Client: How does a binder grip a β-sheet face where valines and a glycine lie among polar and charged side chains? My target is the chaperone NapD from Paraburkholderia: MSVETRSATCEKVTSNEFHVAGVVIYAQSDRCESISQSLGMLPGAQVHVATPDGRMVVTLEGAHSLAIEEQLSAINALPGVHASALVYQHHENIESPE

The starting nanobody is: QLQLQESGPGLVKPSETLSLTCTVSGGSITADFYSWGWIRQPPGKGLEWIGHIFGFGPADYNPSLENRVTISVDTSKNQFSLKLSSVTAADTAVYYCARIRPYGDHRPRIDVRGQGTLVTVSS

Backbone model:
């Protein structure tokens, strides 16, 4: 008789997923450095380029869509962010495909 | 539907400048997120990244080519271009233009690609 605990497997809700979103941030031009520093503190956020006039190309990644939503909320709350535009959102099952 | 079409001379003499243009239709080259890039495939070899440029101007080039390559944007014509100077026979290849999507870990992905154009460097 096996009394194996199945609750550890039940902690995994569905499947392992990789979520990524592409975002443009429109910010005060003199705040881009501080915003980039703050984005560096957000796990899964990466700044690909920023322009002198305050446009920033960013990708966000996480294990589920809620993580992306939380990162977006944090971004919109950063001082100097005027707006953000979600360009795409994509998810993949299992380990990251190349 | 977004489409990209390469154009330019198919034959370039050694030591001269290879010049190609990519015309974008069905979408704007100034879209803030995407970048626009050039890739080539020499005969019998794999694909080689040349570089890319955002519609708002910043460019990034393959280090092995960066001293000879310039990529630029003409927003009024919805086009971007490649200039590769001081060409040799090693630059003979099929050249492709592409819209590039930034993806996590700074690994850009080809989102849309042109059909390609052969450029031969020959006397």
């Amino acid at each position: 008789m096996s009394v194996e605990t199945r609750s550890a497997t039940c902690e995994k809700v569905t499947s392992n997923e990789f979520h990524v979103a592409g975002v443009v941030i429109y910010a005060q031009s003199d705040r881009c450095e501080s915003i980039s520093q703050s984005l560096g503190m957000l796990p899964g956020a990466q700044v690909h380029v920023a322009t002198p006039d305050g446009r920033m190309v960013v990708t966000l990644e996480g294990a589920h869509s809620l993580a992306i939503e939380e990162q977006l909320s944090a971004i919109n709350a950063l001082p100097g962010v005027h707006a953000s535009a979600l360009v795409y959102q994509h998810h993949e099952n299992i380990e990251s495909p190349e | 539907q977004l489409q990209l079409q390469e154009s330019g001379p198919g034959l370039v003499k050694p030591s001269e400048t290879l010049s190609l243009t990519c015309t974008v239709s069905g979408g704007s080259i100034t879209a803030d997120f995407y970048s626009w890039g050039w890739i080539r495939q020499p005969p019998g070899k794999g694909l080689e990244w040349i570089g890319h440029i955002f519609g708002f101007g910043p460019a990034d080039y393959n280090p092995s080519l960066e001293n000879r390559v310039t990529i630029s944007v003409d927003t009024s014509k919805n086009q971007f271009s490649l200039k590769l100077s001081s060409v040799t026979a090693a630059d003979t290849a099929v050249y492709y233009c592409a819209r590039i999507r930034p993806y996590g870990d700074h690994r850009p992905r080809i989102d849309v690609r042109g059909q390609g154009t052969l450029v031969t460097v020959s006397s």

Consultant: It has to cover nonpolar surface without stranding polar groups away from water. All structures here are predicted, and each verdict on binding is computed from the modelled interface, not measured. Numbering runs sequentially along each chain, without an antibody scheme.

Client: The binder's Phe33, in CDR1, rests against the target's Gly22, Val23, Val24, Val57, Val87 and Tyr88. Is binding preserved with F33W?

Consultant: No, predicted binding is reduced, and the candidate has no reliable pose. The larger indole may fit this patch poorly.

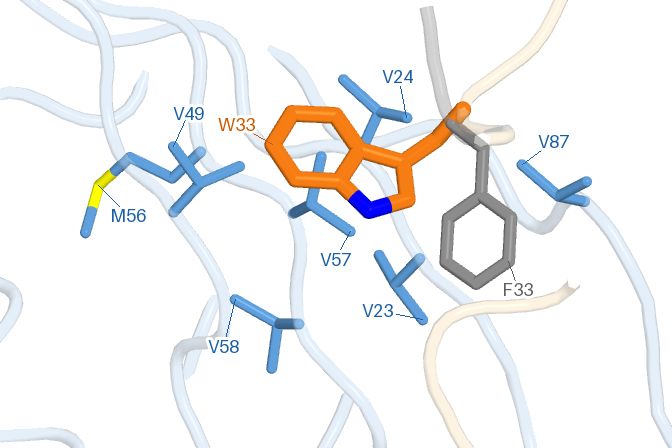
F33W laid onto the earlier pose near Val24, Val57 and Val87, with the old side chain gray, the new one orange and target residues blue. Only one of the repeated predictions is pictured each time, with dashes for its possible hydrogen bonds; the description keeps to bonds found in a majority of the models.

Client: Arg109, in CDR3, has no lasting target contact. Does R109Y give better affinity than the working design has?

Consultant: No, poorer predicted affinity, with no dependable pose. Contacts don't explain it, though losing a positive charge near the target's acidic tail might matter.

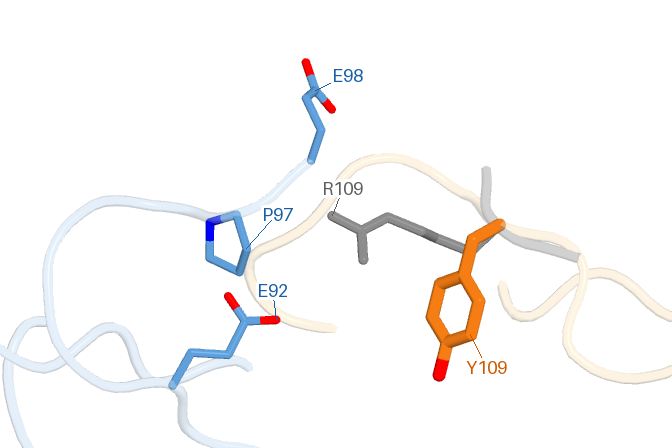
R109Y laid onto the earlier pose, with target Glu92, Pro97 and Glu98.

Client: Take those two binder positions together. Up, down or flat after F33Y/R109H?

Consultant: Flat, as modelled, so neither is kept. Tyr33 retains the ring's contacts except target Tyr88, and His109 finds no steady partner. In this pairing, a similar-sized ring seems acceptable at 33, and arginine is dispensable at 109.

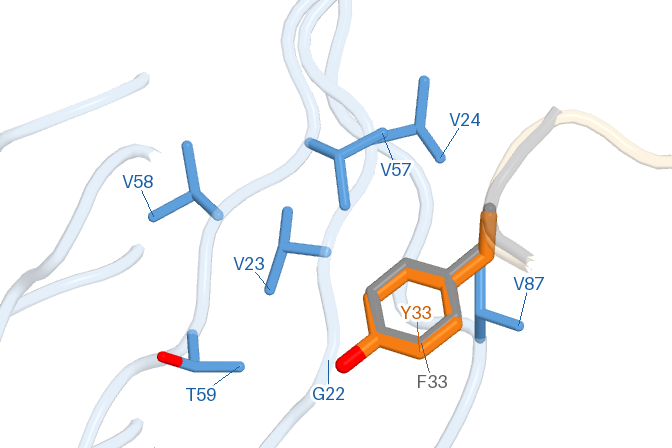
F33Y with target Gly22, Val24, Val57 and Val87.

Client: Binder Asp32 touches target Val24, hydrogen-bonds to Tyr26 and forms a salt bridge with Arg55. Phe56, in CDR2, lies against target Val49 and Thr51. How does D32T/F56M affect the bound state?

Consultant: It is predicted to be destabilised, leaving the pose uncertain. Losing either the charge or the ring could be responsible; the pair doesn't separate them.

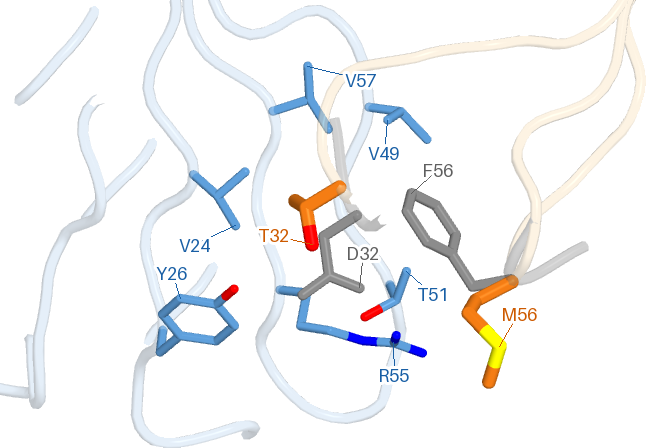
D32T/F56M laid onto the earlier pose, with target Tyr26, Val49, Thr51 and Arg55.

Client: Back to the binder's Phe33 on its valine patch. Does binding survive F33R?

Consultant: It is reduced in the prediction, and no clear pose emerges. Burying a charge among valines is probably costly.

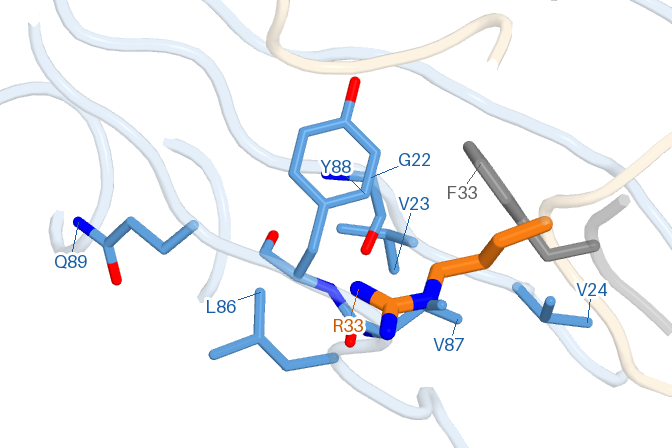
F33R laid onto the earlier pose, with target Val24, Val87 and Tyr88.

Client: Phe54, in CDR2, covers target Val49 and Val57. Does F54I improve affinity?

Consultant: No, expected affinity is poorer, with no trustworthy placement. Isoleucine is also hydrophobic, so the ring's reach or flatness may be what counts.

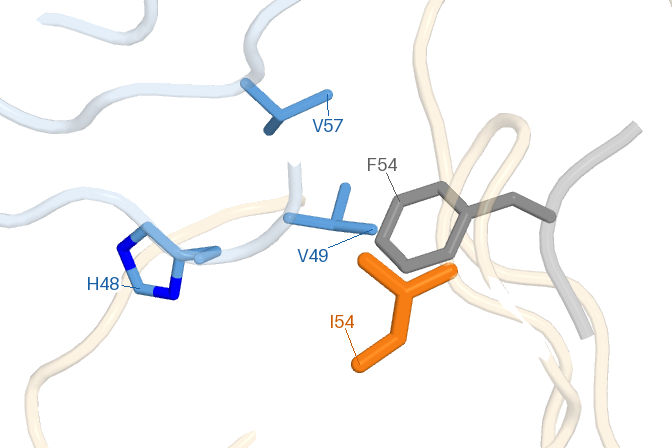
F54I laid onto the earlier pose, with target His48, Val49 and Val57.

Client: Pro102, in CDR3, meets target His48 and Val57, and its backbone hydrogen-bonds to Tyr88. Which way does binding go after P102K?

Consultant: Down, by prediction, and the pose is unresolved. Proline may hold the loop in a shape that flexible lysine cannot maintain.

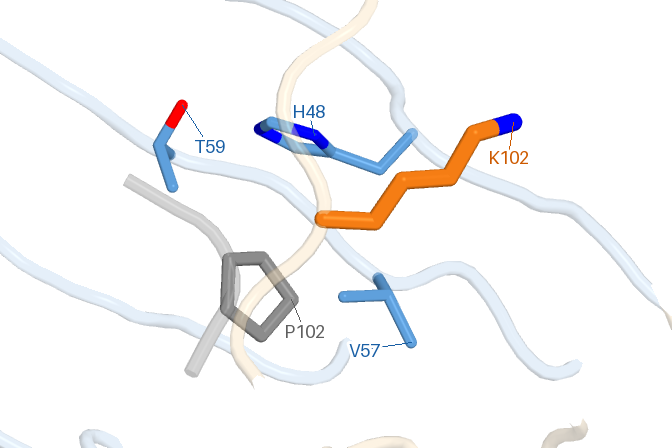
P102K laid onto the earlier pose, with target His48, Val57 and Thr59.

Client: What does the opposite charge at that proline, P102D, do to the bound state?

Consultant: The modelled complex is destabilised, again without a credible pose. Since both charges lose, the position probably prefers something compact, rigid and nonpolar.

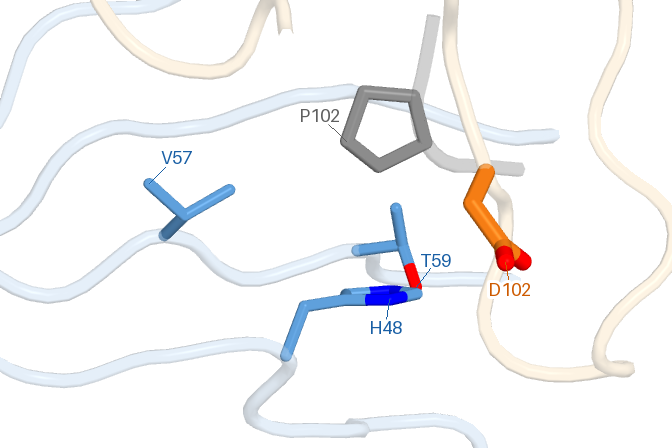
P102D laid onto the earlier pose, with target His48, Val57 and Thr59.

Client: Is binding preserved with R109D, at the binder arginine that lacks a steady partner?

Consultant: No, computed binding falls and the placement is uncertain. Repulsion from the target's acidic tail is conceivable, but tyrosine also loses while histidine passes alongside F33Y, so charge alone is an incomplete explanation.

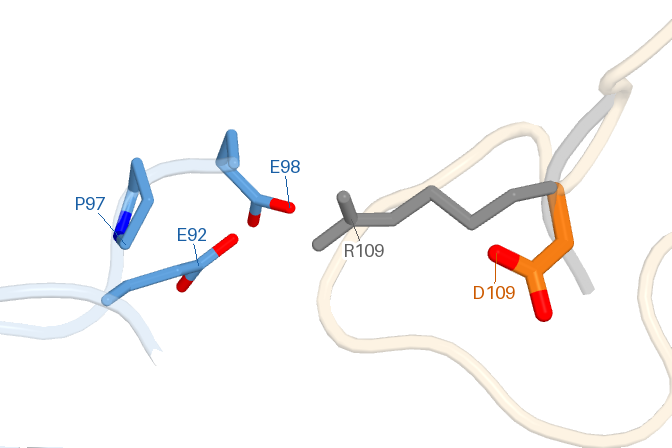
R109D laid onto the earlier pose, with target Glu92, Pro97 and Glu98.

Client: Gly104, in CDR3, grazes target Val20, Gln46, Thr59 and Glu61. Does G104F give better affinity?

Consultant: No, predicted affinity is about equal, so glycine stays. The ring reaches target Gly44 and Glu61, while binder Tyr103 loses target Phe18. Gain and loss may cancel.

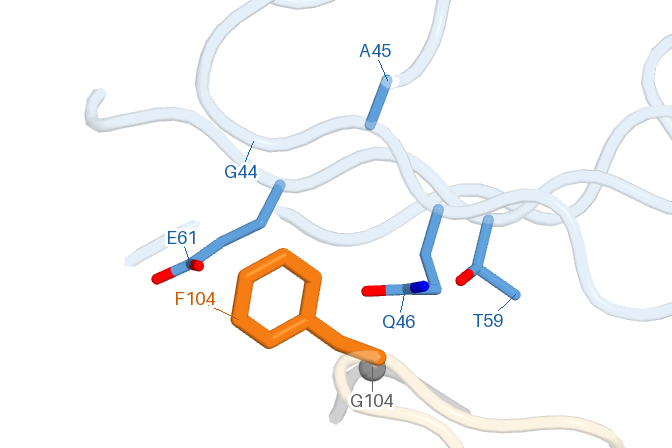
G104F with target Gly44, Gln46, Thr59 and Glu61.

Client: Ile110, also in CDR3, makes no consistent target contact. Up, down or flat after I110V?

Consultant: Flat in the prediction. Valine likewise stays off the target, and a new salt bridge from binder Arg109 to target Glu92 brings no evident benefit. The starting sequence remains the working design.

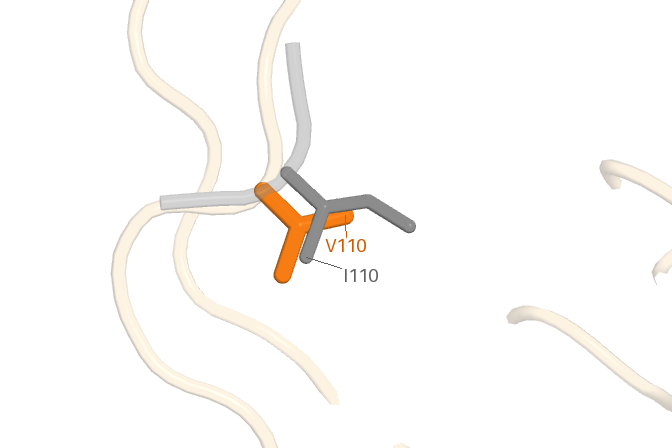
I110V, with no target residue close enough to draw.

Client: Pro58, in CDR2, touches target Val49. How would you characterise the impact of P58I?

Consultant: The predicted bound state is stabilised, and this becomes the working design. Ile58 spans target Val24, Val49, Arg55 and Val57, plausibly burying more nonpolar surface. The pose also shifts: binder Phe33 gains target Thr59, and binder Phe54 gains target His48. Binder Asp32 now leans on target Tyr88, giving up Val24, the Tyr26 hydrogen bond and the Arg55 salt bridge. Broader packing apparently outweighs those polar links.

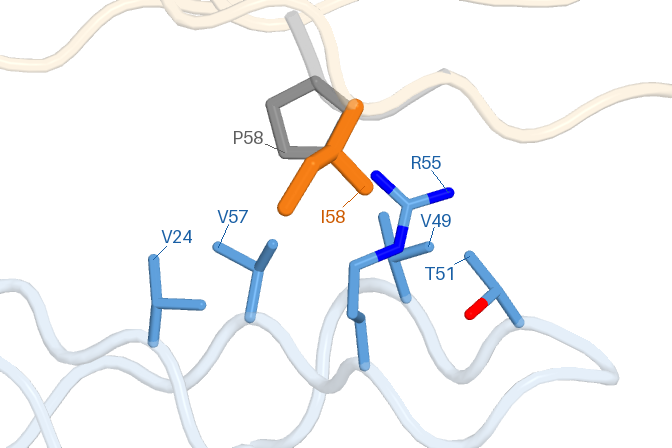
P58I, the old binder laid onto the new pose, with target Val24, Val49, Arg55 and Val57.

Client: Binder Phe33 now sits against target Gly22, Val57, Thr59 and Tyr88. Is binding preserved with F33W in this setting?

Consultant: No, predicted binding is greatly reduced, with no reliable pose. The hollow over target Gly22 seems to suit a single ring in either arrangement.

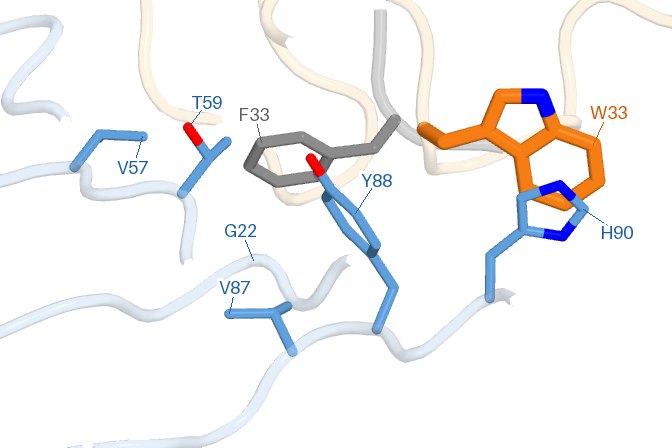
F33W with target Gly22, Val57, Thr59 and Tyr88.

Client: With binder Asp32 resting on target Tyr88, does D32G give better affinity?

Consultant: Yes, better computed affinity, and the substitution is carried forward. Gly32 only brushes that tyrosine. Having lost its salt bridge, the aspartate may have been paying to shed water for little return; glycine might also relax the loop.

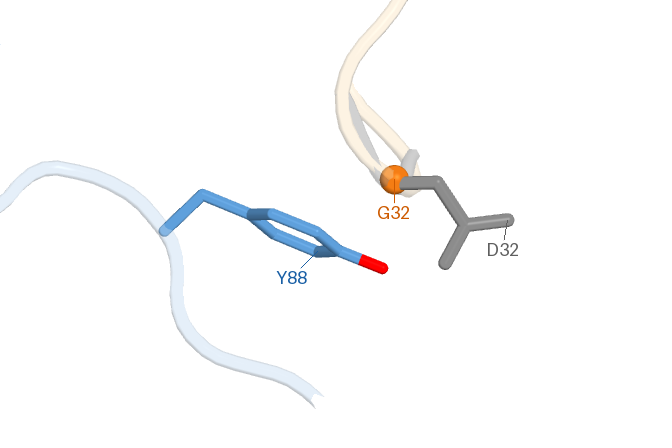
D32G with target Tyr88.

Client: Pro108, in CDR3, lightly touches target Gln46 and His48. Up, down or flat after P108Y?

Consultant: Down, as modelled. Tyr108 lies against target His48 and hydrogen-bonds to it, and binder Arg107 gains a hydrogen bond to target Gln46. However, binder Pro102 loses target Thr59. The added bonds may not repay a disturbed loop, and proline stays.

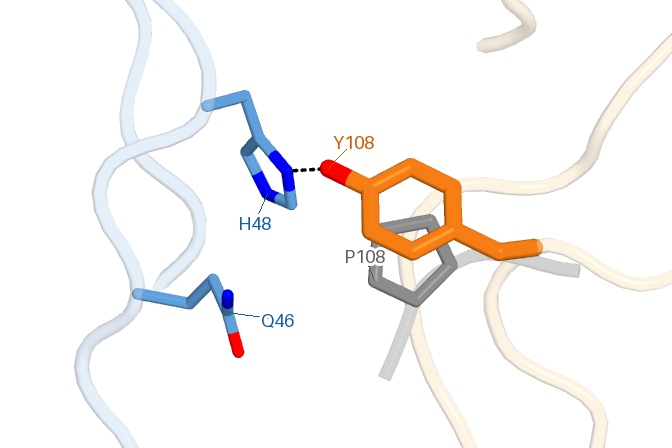
P108Y with target Gln46 and His48.

Client: The backbone of binder Gly104 now hydrogen-bonds to target Glu61. What is the impact of G104S?

Consultant: The bound state is predicted to be destabilised. Serine keeps that bond and adds another to the same glutamate, so contacts don't explain the loss. This pose may favor glycine's backbone freedom, although the earlier one tolerates phenylalanine.

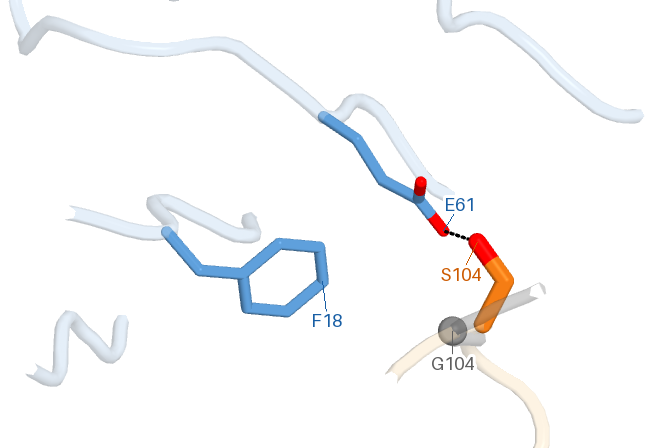
G104S with target Phe18 and Glu61.

Client: In CDR2, Gly55 has no stable contact and Ala59 skims target Val49 and Thr51. Is binding preserved with G55S/A59Y?

Consultant: Preserved and improved, by prediction, so both join the working design. Ser55 still has no steady partner, Tyr59 only skims the same residues, and binder Phe54 loses target His48. The contacts don't account for the gain, and neither substitution can be credited alone.

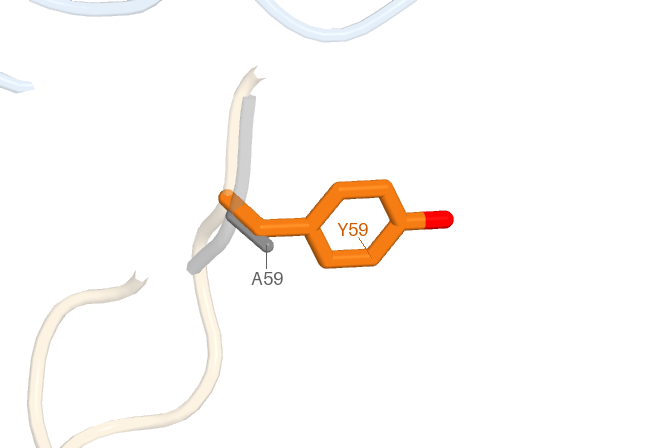
A59Y, with no target residue near enough to draw.

Client: His52, in CDR2, grazes target His48 and Val49. Tyr103, in CDR3, nestles against target Phe18, Val20, Thr59 and Tyr88, hydrogen-bonding to that tyrosine. Does H52V/Y103V improve affinity?

Consultant: No, expected affinity is far poorer, with no convincing pose. Valine could hardly replace the tyrosine's reach or hydroxyl, but the change at 52 may contribute too.

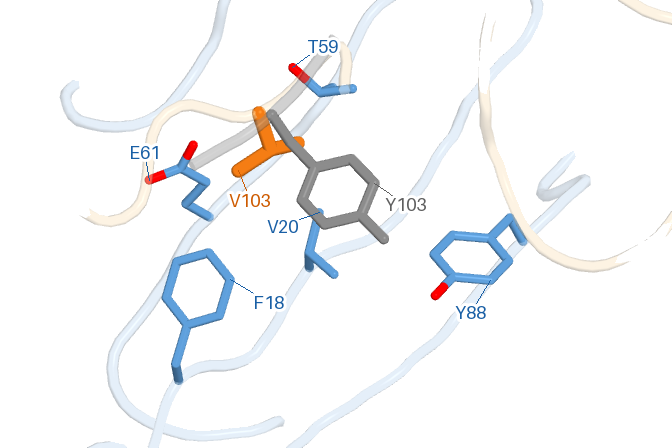
Y103V with target Phe18, Val20, Thr59 and Tyr88.

Client: Binder Phe54 still covers target Val49 and Val57. Up, down or flat after F54Y?

Consultant: Flat, as computed, so phenylalanine stays. Tyr54 keeps target Val57 but loses Val49. Set beside the isoleucine candidate, this suggests that the aromatic ring is the useful feature.

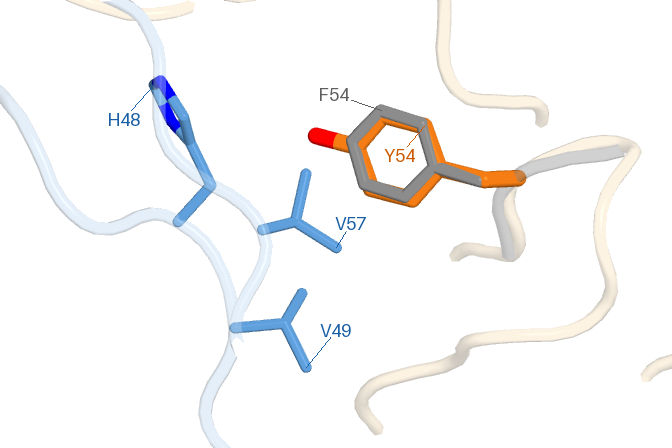
F54Y with target His48, Val49 and Val57.

Client: Which design ranks best overall?

Consultant: The one carrying D32G/G55S/P58I/A59Y. Its predicted binding is far better than the start's, and its interface is modelled with confidence: QLQLQESGPGLVKPSETLSLTCTVSGGSITAGFYSWGWIRQPPGKGLEWIGHIFSFGIYDYNPSLENRVTISVDTSKNQFSLKLSSVTAADTAVYYCARIRPYGDHRPRIDVRGQGTLVTVSS

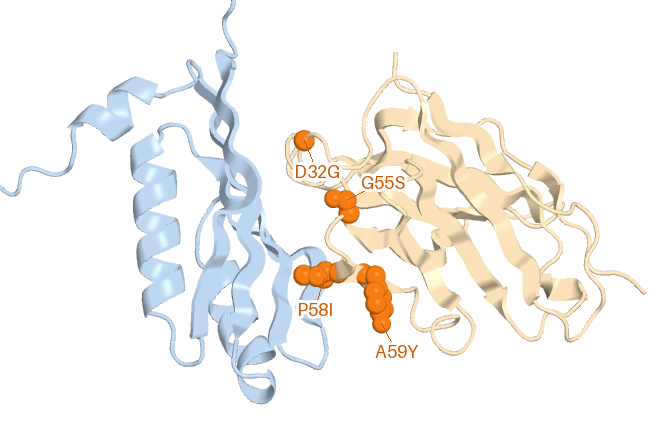
The whole final complex, target pale blue and binder pale orange, with side chains that differ from the start as orange spheres.

Client: So what does this target want from a binder?

Consultant: The predictions favor well-fitted nonpolar cover for its sheet. In CDR1, that means Phe33's single ring over target Gly22, Val57, Thr59, Val87 and Tyr88. In CDR2, aromatic Phe54 and Phe56 and branched Ile58 together cover target Val24, Val49 and Val57, with binder Asp60 also touching Val49. In CDR3, rigid Pro102 and flexible Gly104 make backbone hydrogen bonds to target His48 and Glu61 respectively, while Tyr103 lays its ring against target Phe18, Val20, Thr59 and Tyr88.

They also favor glycine at binder position 32 once Ile58 is present, and Ser55 with Tyr59 as a pair. They disfavor tryptophan or arginine at 33, isoleucine at 54, charge at 102, serine at 104, tyrosine at 108, tyrosine or aspartate at 109, and valines at 52 and 103 together. On this surface, extra hydrogen bonds alone are a poor guide to predicted binding.